Client: The target is an ATP-binding protein, or possibly one domain of it: MTDADGQRDESGSGPVSIGRMTLYPEPESVARARRWFRKFLDPYDLSCSLDDCVLMISELVTNAILYGEAEDEWRVRVEWWRVNEALRVDVHNPGFPAHVRMRQPTADEAHGRGLCLVNELSDSWSAGPSPFGGTVVSFLVDGAWKS

The starting nanobody, numbered sequentially along its chain, is: QVQLQESGGGLVQAGGSLRLSCAASGNIFGIPEMGWYRQAPGKERELVASIDSDGAITYADSVKGRFTISRDNAKNTVYLQMNSLKPEDTAVYYCAAEVARRLSAGVPTLEVDIYWGQGTQVTVSS

Predicted starting complex, target first:
């Protein structure tokens, strides 16, 4: 609690994990990610468009499957977070390290990576090195939760 | 801490039938998505049939009309009835379950992973 010191933000506790899963790099995994996303969010009251989030997850997972690569068996990892008033979704794939730091990509960069819907529908998205190896691509939707 | 126990399989003549079963046990939250994959020698593992937590069923095109997947939710057990078997169906069949688990006590986070059985050989002679 940082309000006594004048430093605490209103969340008081950083991101709260909602769920996570791993997926094989196969087309059927996109549908699996959509179904589990909906089930993870069943107990929550959303004020954002669930359909838009489902489209963005589909695009992120599809992108990870198409552009991920590794010498051995590999998986796509998806994590869902509540970050204050926002929903954040992280999609990790093995592959080339993107950059040494997280950054805000441009619209041209989104087009070149095949992430046009994520760029259009999210409040922000980013790409960077994954702690699990490879790249993580994330989107964030502000004001996602009722209350 | 989730385990899958497969049974069934074996040798059968073309045109014959087999029934596979797979029971999931352990720390399972809710109804798992379950299914069957197969892998023939020198081939990649492929989906045969699956049933999601809502009961929606998917079949590979090569098995539609011949195979039937079903589930007993009380036992977390999935069955694959394989009829009109062909030599091309010869493979190791793996049960797979996509299971939600609570990460630990006091943490509401659910983790979803895929768990696999050891595989059971199905051999269809001509």

Consultant: Every structure and binding effect here is predicted by computation, and none is measured.

Client: True or false: the E33V+S53A+D113E variant would outperform the starting design.

Consultant: False, it is predicted to underperform. In the starting design, CDR1's E33 forms a salt bridge with target R35, CDR2's S53 hydrogen-bonds to target K39, and CDR3's D113 grazes target T22. The variant has no reliable placement. Losing those polar links may matter, but the mutations can't be judged separately.

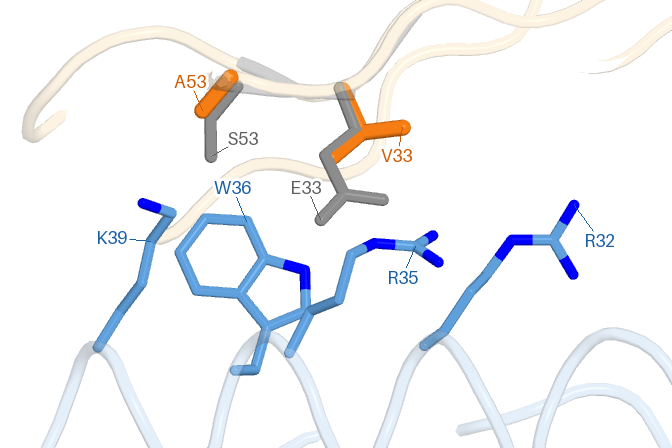
E33V+S53A overlaid on the earlier pose near target R35 and K39, with old side chains gray, new ones orange and target residues blue. Dashes in these pictures mark polar contacts in a single prediction; the text goes by what most predictions agree on, which may be fewer bonds.

Client: Would D52R+L103F+L110E make a stronger or a weaker candidate?

Consultant: Weaker, the predictions suggest, with no dependable pose. CDR2's D52 pairs with target R35, which arginine would likely repel. In CDR3, L103 only brushes target R20, but L110 bonds to its backbone and rests against target F40, an unwelcoming neighbour for glutamate. The starting design remains the parent sequence.

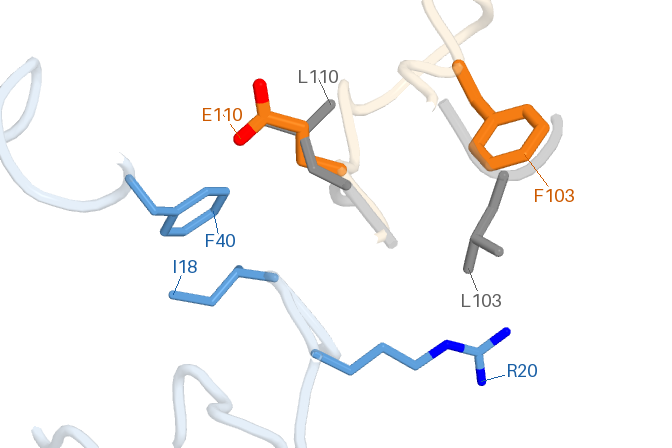
L110E and L103F near target I18, R20 and F40.

Client: Is P32K+T109G+V112M a favourable change?

Consultant: Yes, it is predicted to be favourable, and it becomes the parent sequence. CDR3's M112 keeps valine's backbone hydrogen bonds to target R20 and T22 and still lies against M21 and W36, though not F40. Binder G109 gives up threonine's bond to target S17, and position 32 in CDR1 has no lasting contact either way.

The pose shifts: binder E98 gains a salt bridge to target R35, while binder S53 loses its bond to target K39 and binder A100 leaves target W36. Flexible glycine and methionine may let the loop resettle, though neither is tested alone.

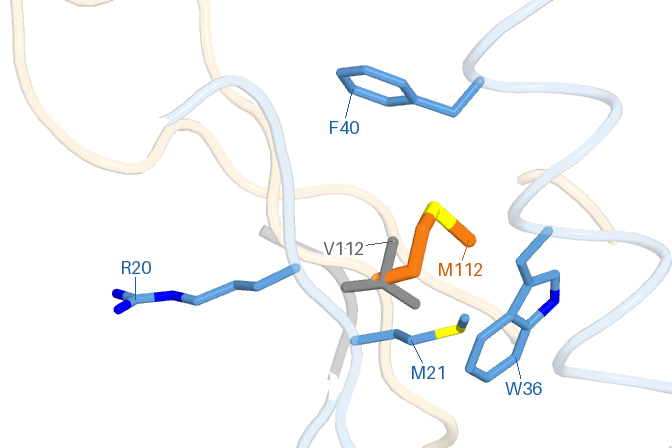
V112M beside target R20, M21, W36 and F40.

Client: True or false: L103V+D113L would outperform the parent sequence.

Consultant: False, it is expected to do far worse, and no convincing complex emerges. In the parent, L103 leans on target R20 and D113 forms a salt bridge with target R75. Valine has less reach and leucine has no charge, so both contacts may suffer.

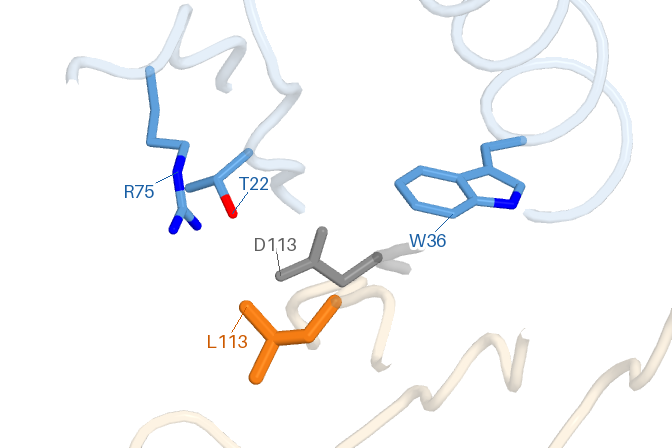
D113L with target T22, W36 and R75.

Client: Would V107S+P108K+I114V be stronger or weaker?

Consultant: Weaker in the predictions. Within CDR3, S107 loses valine's faint touch on target S17, and K108 skims target Y44 where proline had no regular partner. Binder V114 keeps isoleucine's contacts with target Y24 and R32 and adds W36, while binder E98 settles against target R32. These contacts don't explain the decline.

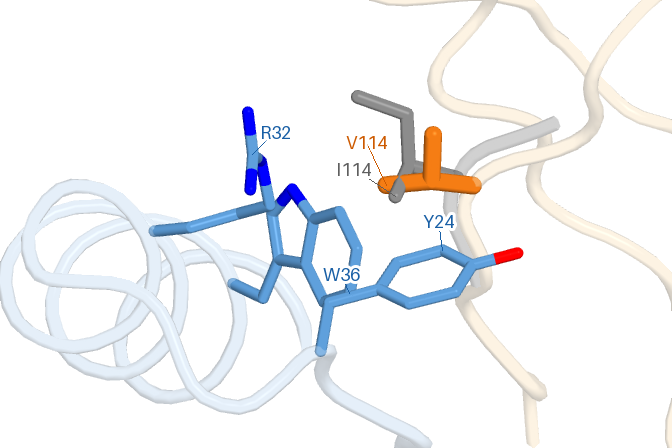
I114V among target Y24, R32 and W36.

Client: Is A100V+L103I+V107S favourable?

Consultant: Yes, the predictions favour it, and it is the new parent sequence. In CDR3, A100 has no steady partner, whereas V100 meets target W36 and F40, plausibly supplying the nonpolar bulk those rings suit. Binder I103 adds target G19 to its R20 contact, and S107, like valine, just grazes target S17.

Binder K32 now reaches target W36, framework E44 meets target P27, and binder M112 touches target R32. The salt bridge from binder D113 to target R75 disappears, so it seems dispensable. The gain belongs to the set as a whole.

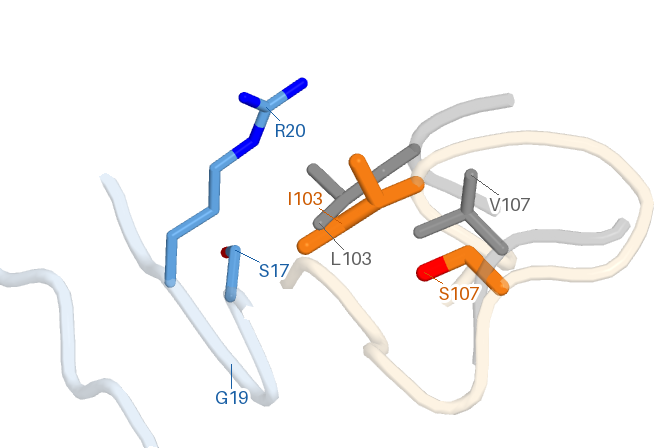
L103I and V107S along target S17, G19 and R20.

Client: True or false: K32H+I103K would beat the parent sequence.

Consultant: False, it is predicted to fall far behind, without a trustworthy pose. Histidine may not reproduce the way binder K32's long chain lies against target W36. Lysine at 103 would also bring a positive charge beside target R20, where isoleucine offers a nonpolar surface.

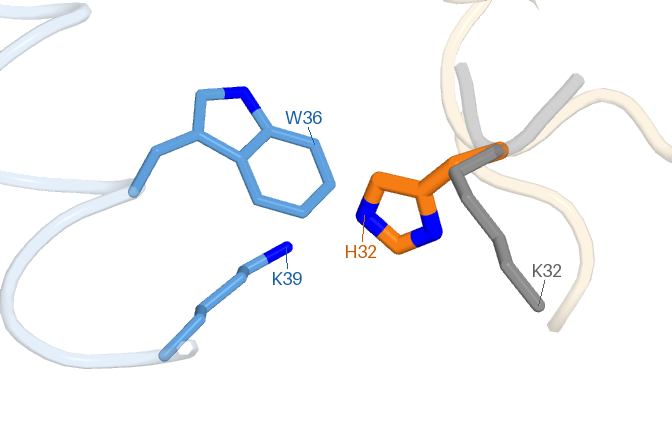
K32H overlaid on the earlier pose, with target W36 and K39.

Client: Would I103W+E111L+M112F be stronger or weaker?

Consultant: Weaker, as modelled, and it docks differently. The parent's CDR3 follows the target strand from G19 to T22, with E111 salt-bridged to R20 and M112 bonded to the backbone. In the variant, these positions face target D108, L115 and W125 to A127 instead. Added bulk and the missing charge may spoil the original fit.

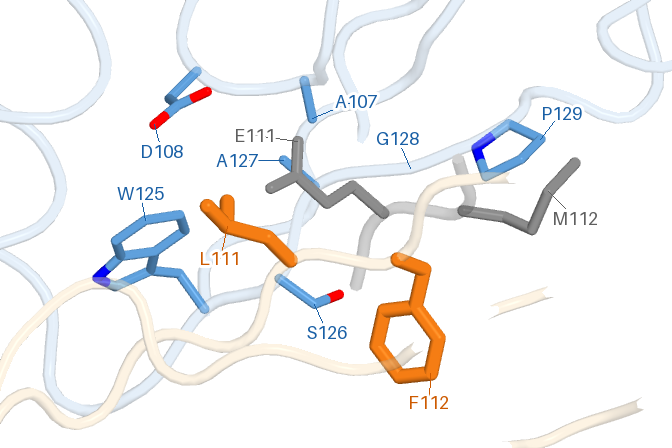
M112F and E111L near target D108, W125, S126 and A127, with the old binder overlaid on the new pose.

Client: Is V100M+I103Y+M112E favourable?

Consultant: No, it is computed to be strongly unfavourable, and its placement is uncertain. The parent's M112 nestles among target M21, R32, W36 and F40, a largely nonpolar setting where burying glutamate is probably costly. Larger residues at binder 100 and 103 may also crowd target W36 and R20.

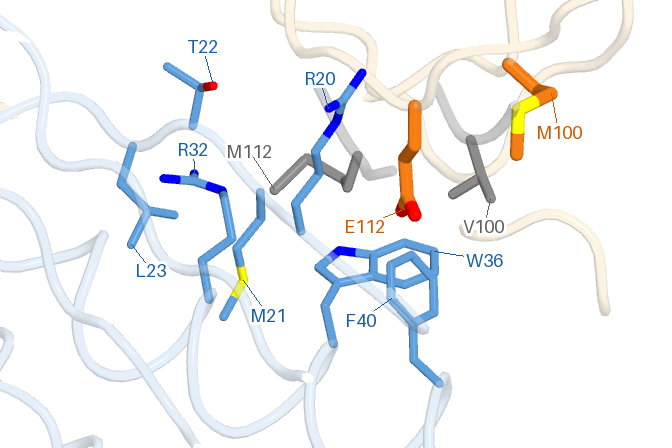
M112E and V100M overlaid on the earlier pose, near target M21, W36 and F40.

Client: True or false: S107T+P108R+E111S would outperform the parent sequence.

Consultant: False, it is predicted to do much worse, with no settled pose. Binder S107 and P108 only skim the target around S17, whereas E111 lies along target R20 and balances its charge. Serine can't replace that salt bridge, a plausible cause, though removing proline could also loosen the loop.

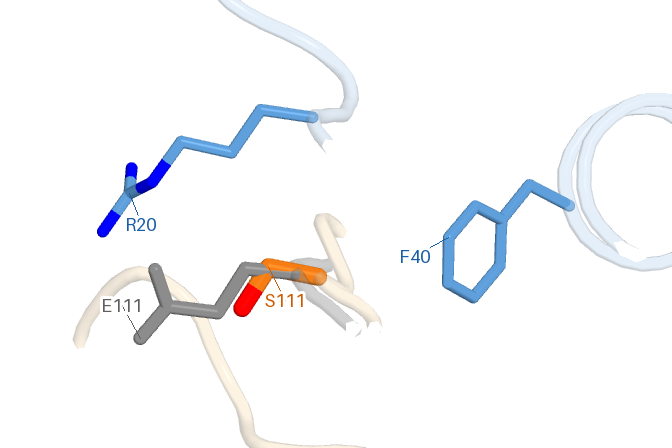
E111S near target R20 and F40.

Client: Would V100Y+G109F+E111L be stronger or weaker?

Consultant: Much weaker, by prediction, and it can't be placed reliably. The salt bridge to target R20 is again removed. Large rings also replace binder V100, against target W36 and F40, and binder G109, which skims target S17 to G19. There may be too little room for them.

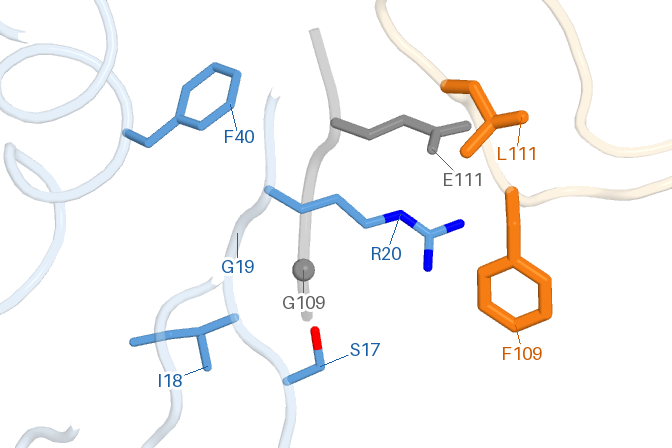
E111L and G109F overlaid on the earlier pose, along target S17 to R20.

Client: Is I103V+P108K+L110Y favourable?

Consultant: No, it is expected to be very unfavourable, with no credible pose. Valine shortens the side chain touching target G19 and R20, lysine replaces a rigid, lightly contacting proline, and tyrosine enlarges the residue against target F40. Which matters most is unclear.

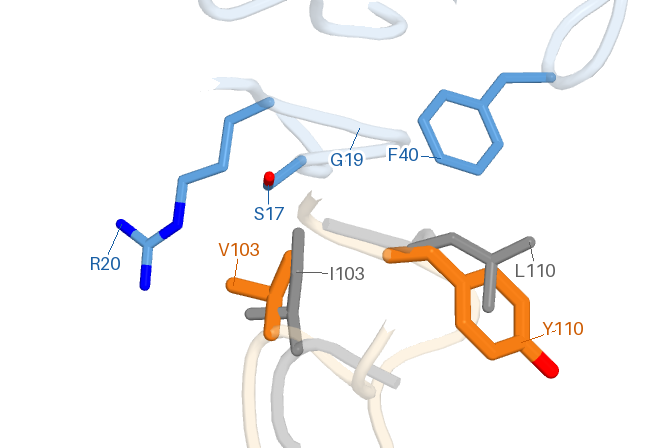
L110Y and I103V near target G19, R20 and F40.

Client: True or false: I103M+L110F+D113I would beat the parent sequence.

Consultant: False, it is predicted to underperform. Binder M103 adds target S17 to isoleucine's contacts, and F110 keeps leucine's links to target R20 and F40. Binder I113 loses a faint contact with target T22. Farther away, framework R45 loses its salt bridge to target E26, which may outweigh the extra packing.

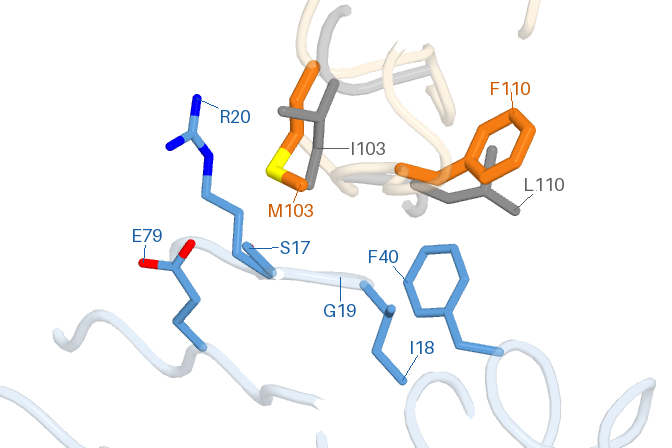
I103M and L110F with target S17, G19, R20 and F40.

Client: Would E33I+A105P be stronger or weaker?

Consultant: Stronger, the predictions indicate, so it becomes the parent sequence. Binder 33 trades its salt bridge with target R35 for nonpolar contact with R35 and W36. Binder E98 loses some packing against target W36 but still pairs with R35, perhaps making E33's charge unnecessary. The earlier E33V came with different companions on another parent, so it says little here.

Binder 105 has no steady target contact before or after, though proline might stiffen CDR3. Either mutation could contribute.

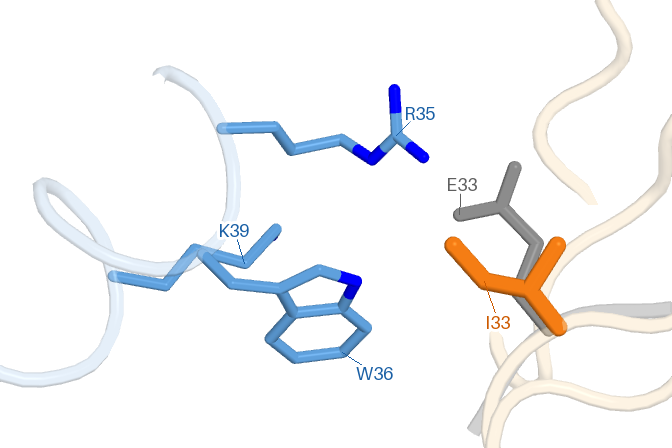
E33I beside target R35, W36 and K39.

Client: Is V100L+L110Y+M112V favourable?

Consultant: No, it is modelled as unfavourable. Binder L100 still meets target W36 and F40, Y110 adds a backbone bond to target I18, and E98 regains its packing against target W36. However, binder V112 lacks methionine's contact with target R32 and backbone bond to T22.

Framework Y37 also loses its hydrogen bond to target R32, framework L47 leaves target E28, and binder I103 leaves target G19. The local gains seem to come with poorer seating overall.

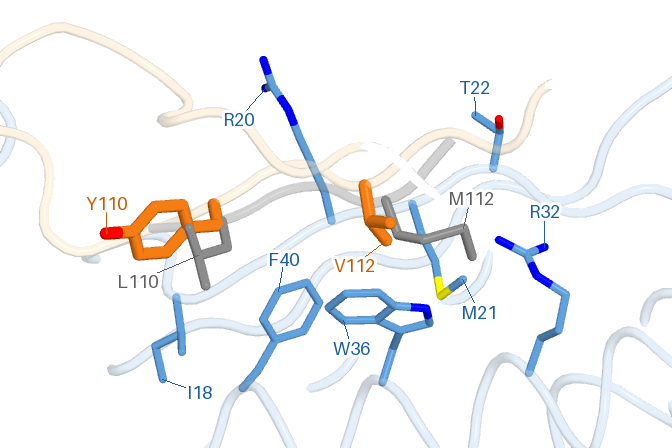
M112V and L110Y near target I18, R20, T22, R32 and F40.

Client: True or false: G109S+L110P+I114F would outperform the parent sequence.

Consultant: False, it is predicted to do far worse. Binder S109 gains a hydrogen bond to target S17's backbone, while P110 and F114 keep their predecessors' partners. Elsewhere, binder I33, E44 and R45 lose contact with target R35, P27 and E26, respectively. A more constrained CDR3 may be pulling the rest of the nanobody out of position.

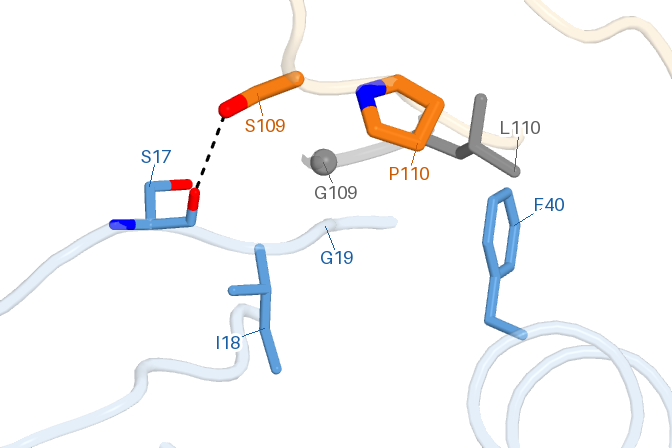
L110P and G109S near target S17, I18, G19 and F40.

Client: Would K32R+I103L+G109N be stronger or weaker?

Consultant: Far weaker, according to the predictions. Arginine at binder 32 rests on target W36 as lysine does. Binder L103 keeps target R20 but loses G19, and N109 presses against target I18 where glycine only skims the strand. Such modest differences don't explain so large a drop, though the loop may need glycine's flexibility.

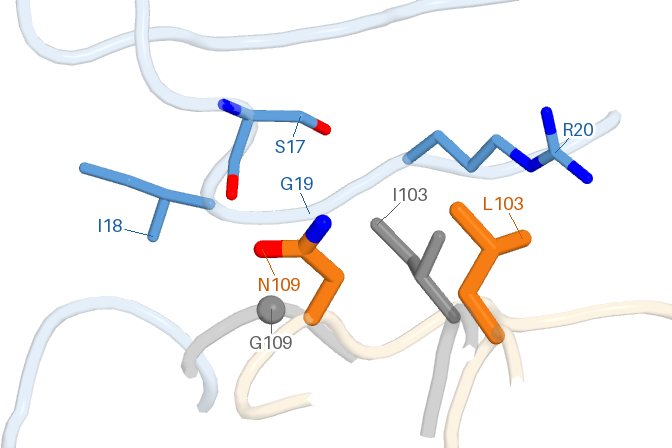
I103L and G109N along target S17, I18, G19 and R20.

Client: Which design is best overall?

Consultant: The one carrying P32K+E33I+A100V+L103I+A105P+V107S+T109G+V112M. It is predicted to bind far better than the start, with a confidently modelled interface: QVQLQESGGGLVQAGGSLRLSCAASGNIFGIKIMGWYRQAPGKERELVASIDSDGAITYADSVKGRFTISRDNAKNTVYLQMNSLKPEDTAVYYCAAEVVRRISPGSPGLEMDIYWGQGTQVTVSS

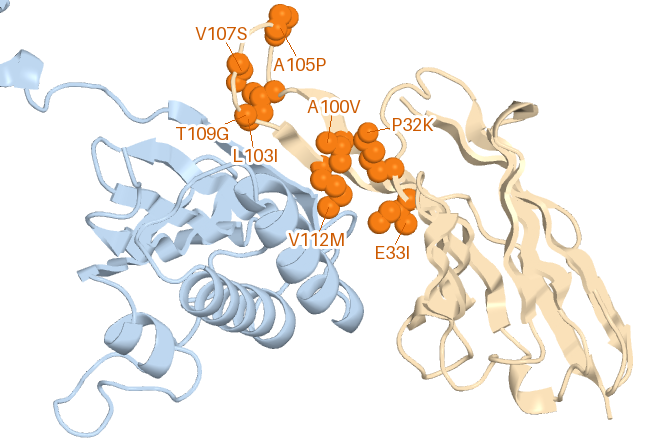
The final complex, with the target pale blue, the binder pale orange and side chains that differ from the start as orange spheres.

Client: What does this target want from a binder?

Consultant: The predictions favour a CDR3 that pairs with the target's strand, with binder 110 and 112 bonding to the backbone of R20 and T22. They also favour nonpolar cover for target W36 and F40, from binder I33, V100, L110 and M112 and the long chain of K32. Binder I103 suits target G19 and R20, while binder I114 and W116 cover target Y24.

Acidic side chains fit beside the target's arginines: binder E111 with R20, and binder E98 with R32 and R35. The framework contributes too, with Y37 bonding to target R32, R45 pairing with target E26, and E44 and L47 meeting target P27 and E28.

The predictions argue against removing the charge at binder 111, adding one at 110 or 112, placing aromatic rings at 100, 103 or 110, or replacing glycine at 109. Every variant combines mutations, so these preferences are inferences. An added local contact is best judged by whether the rest of the interface survives it.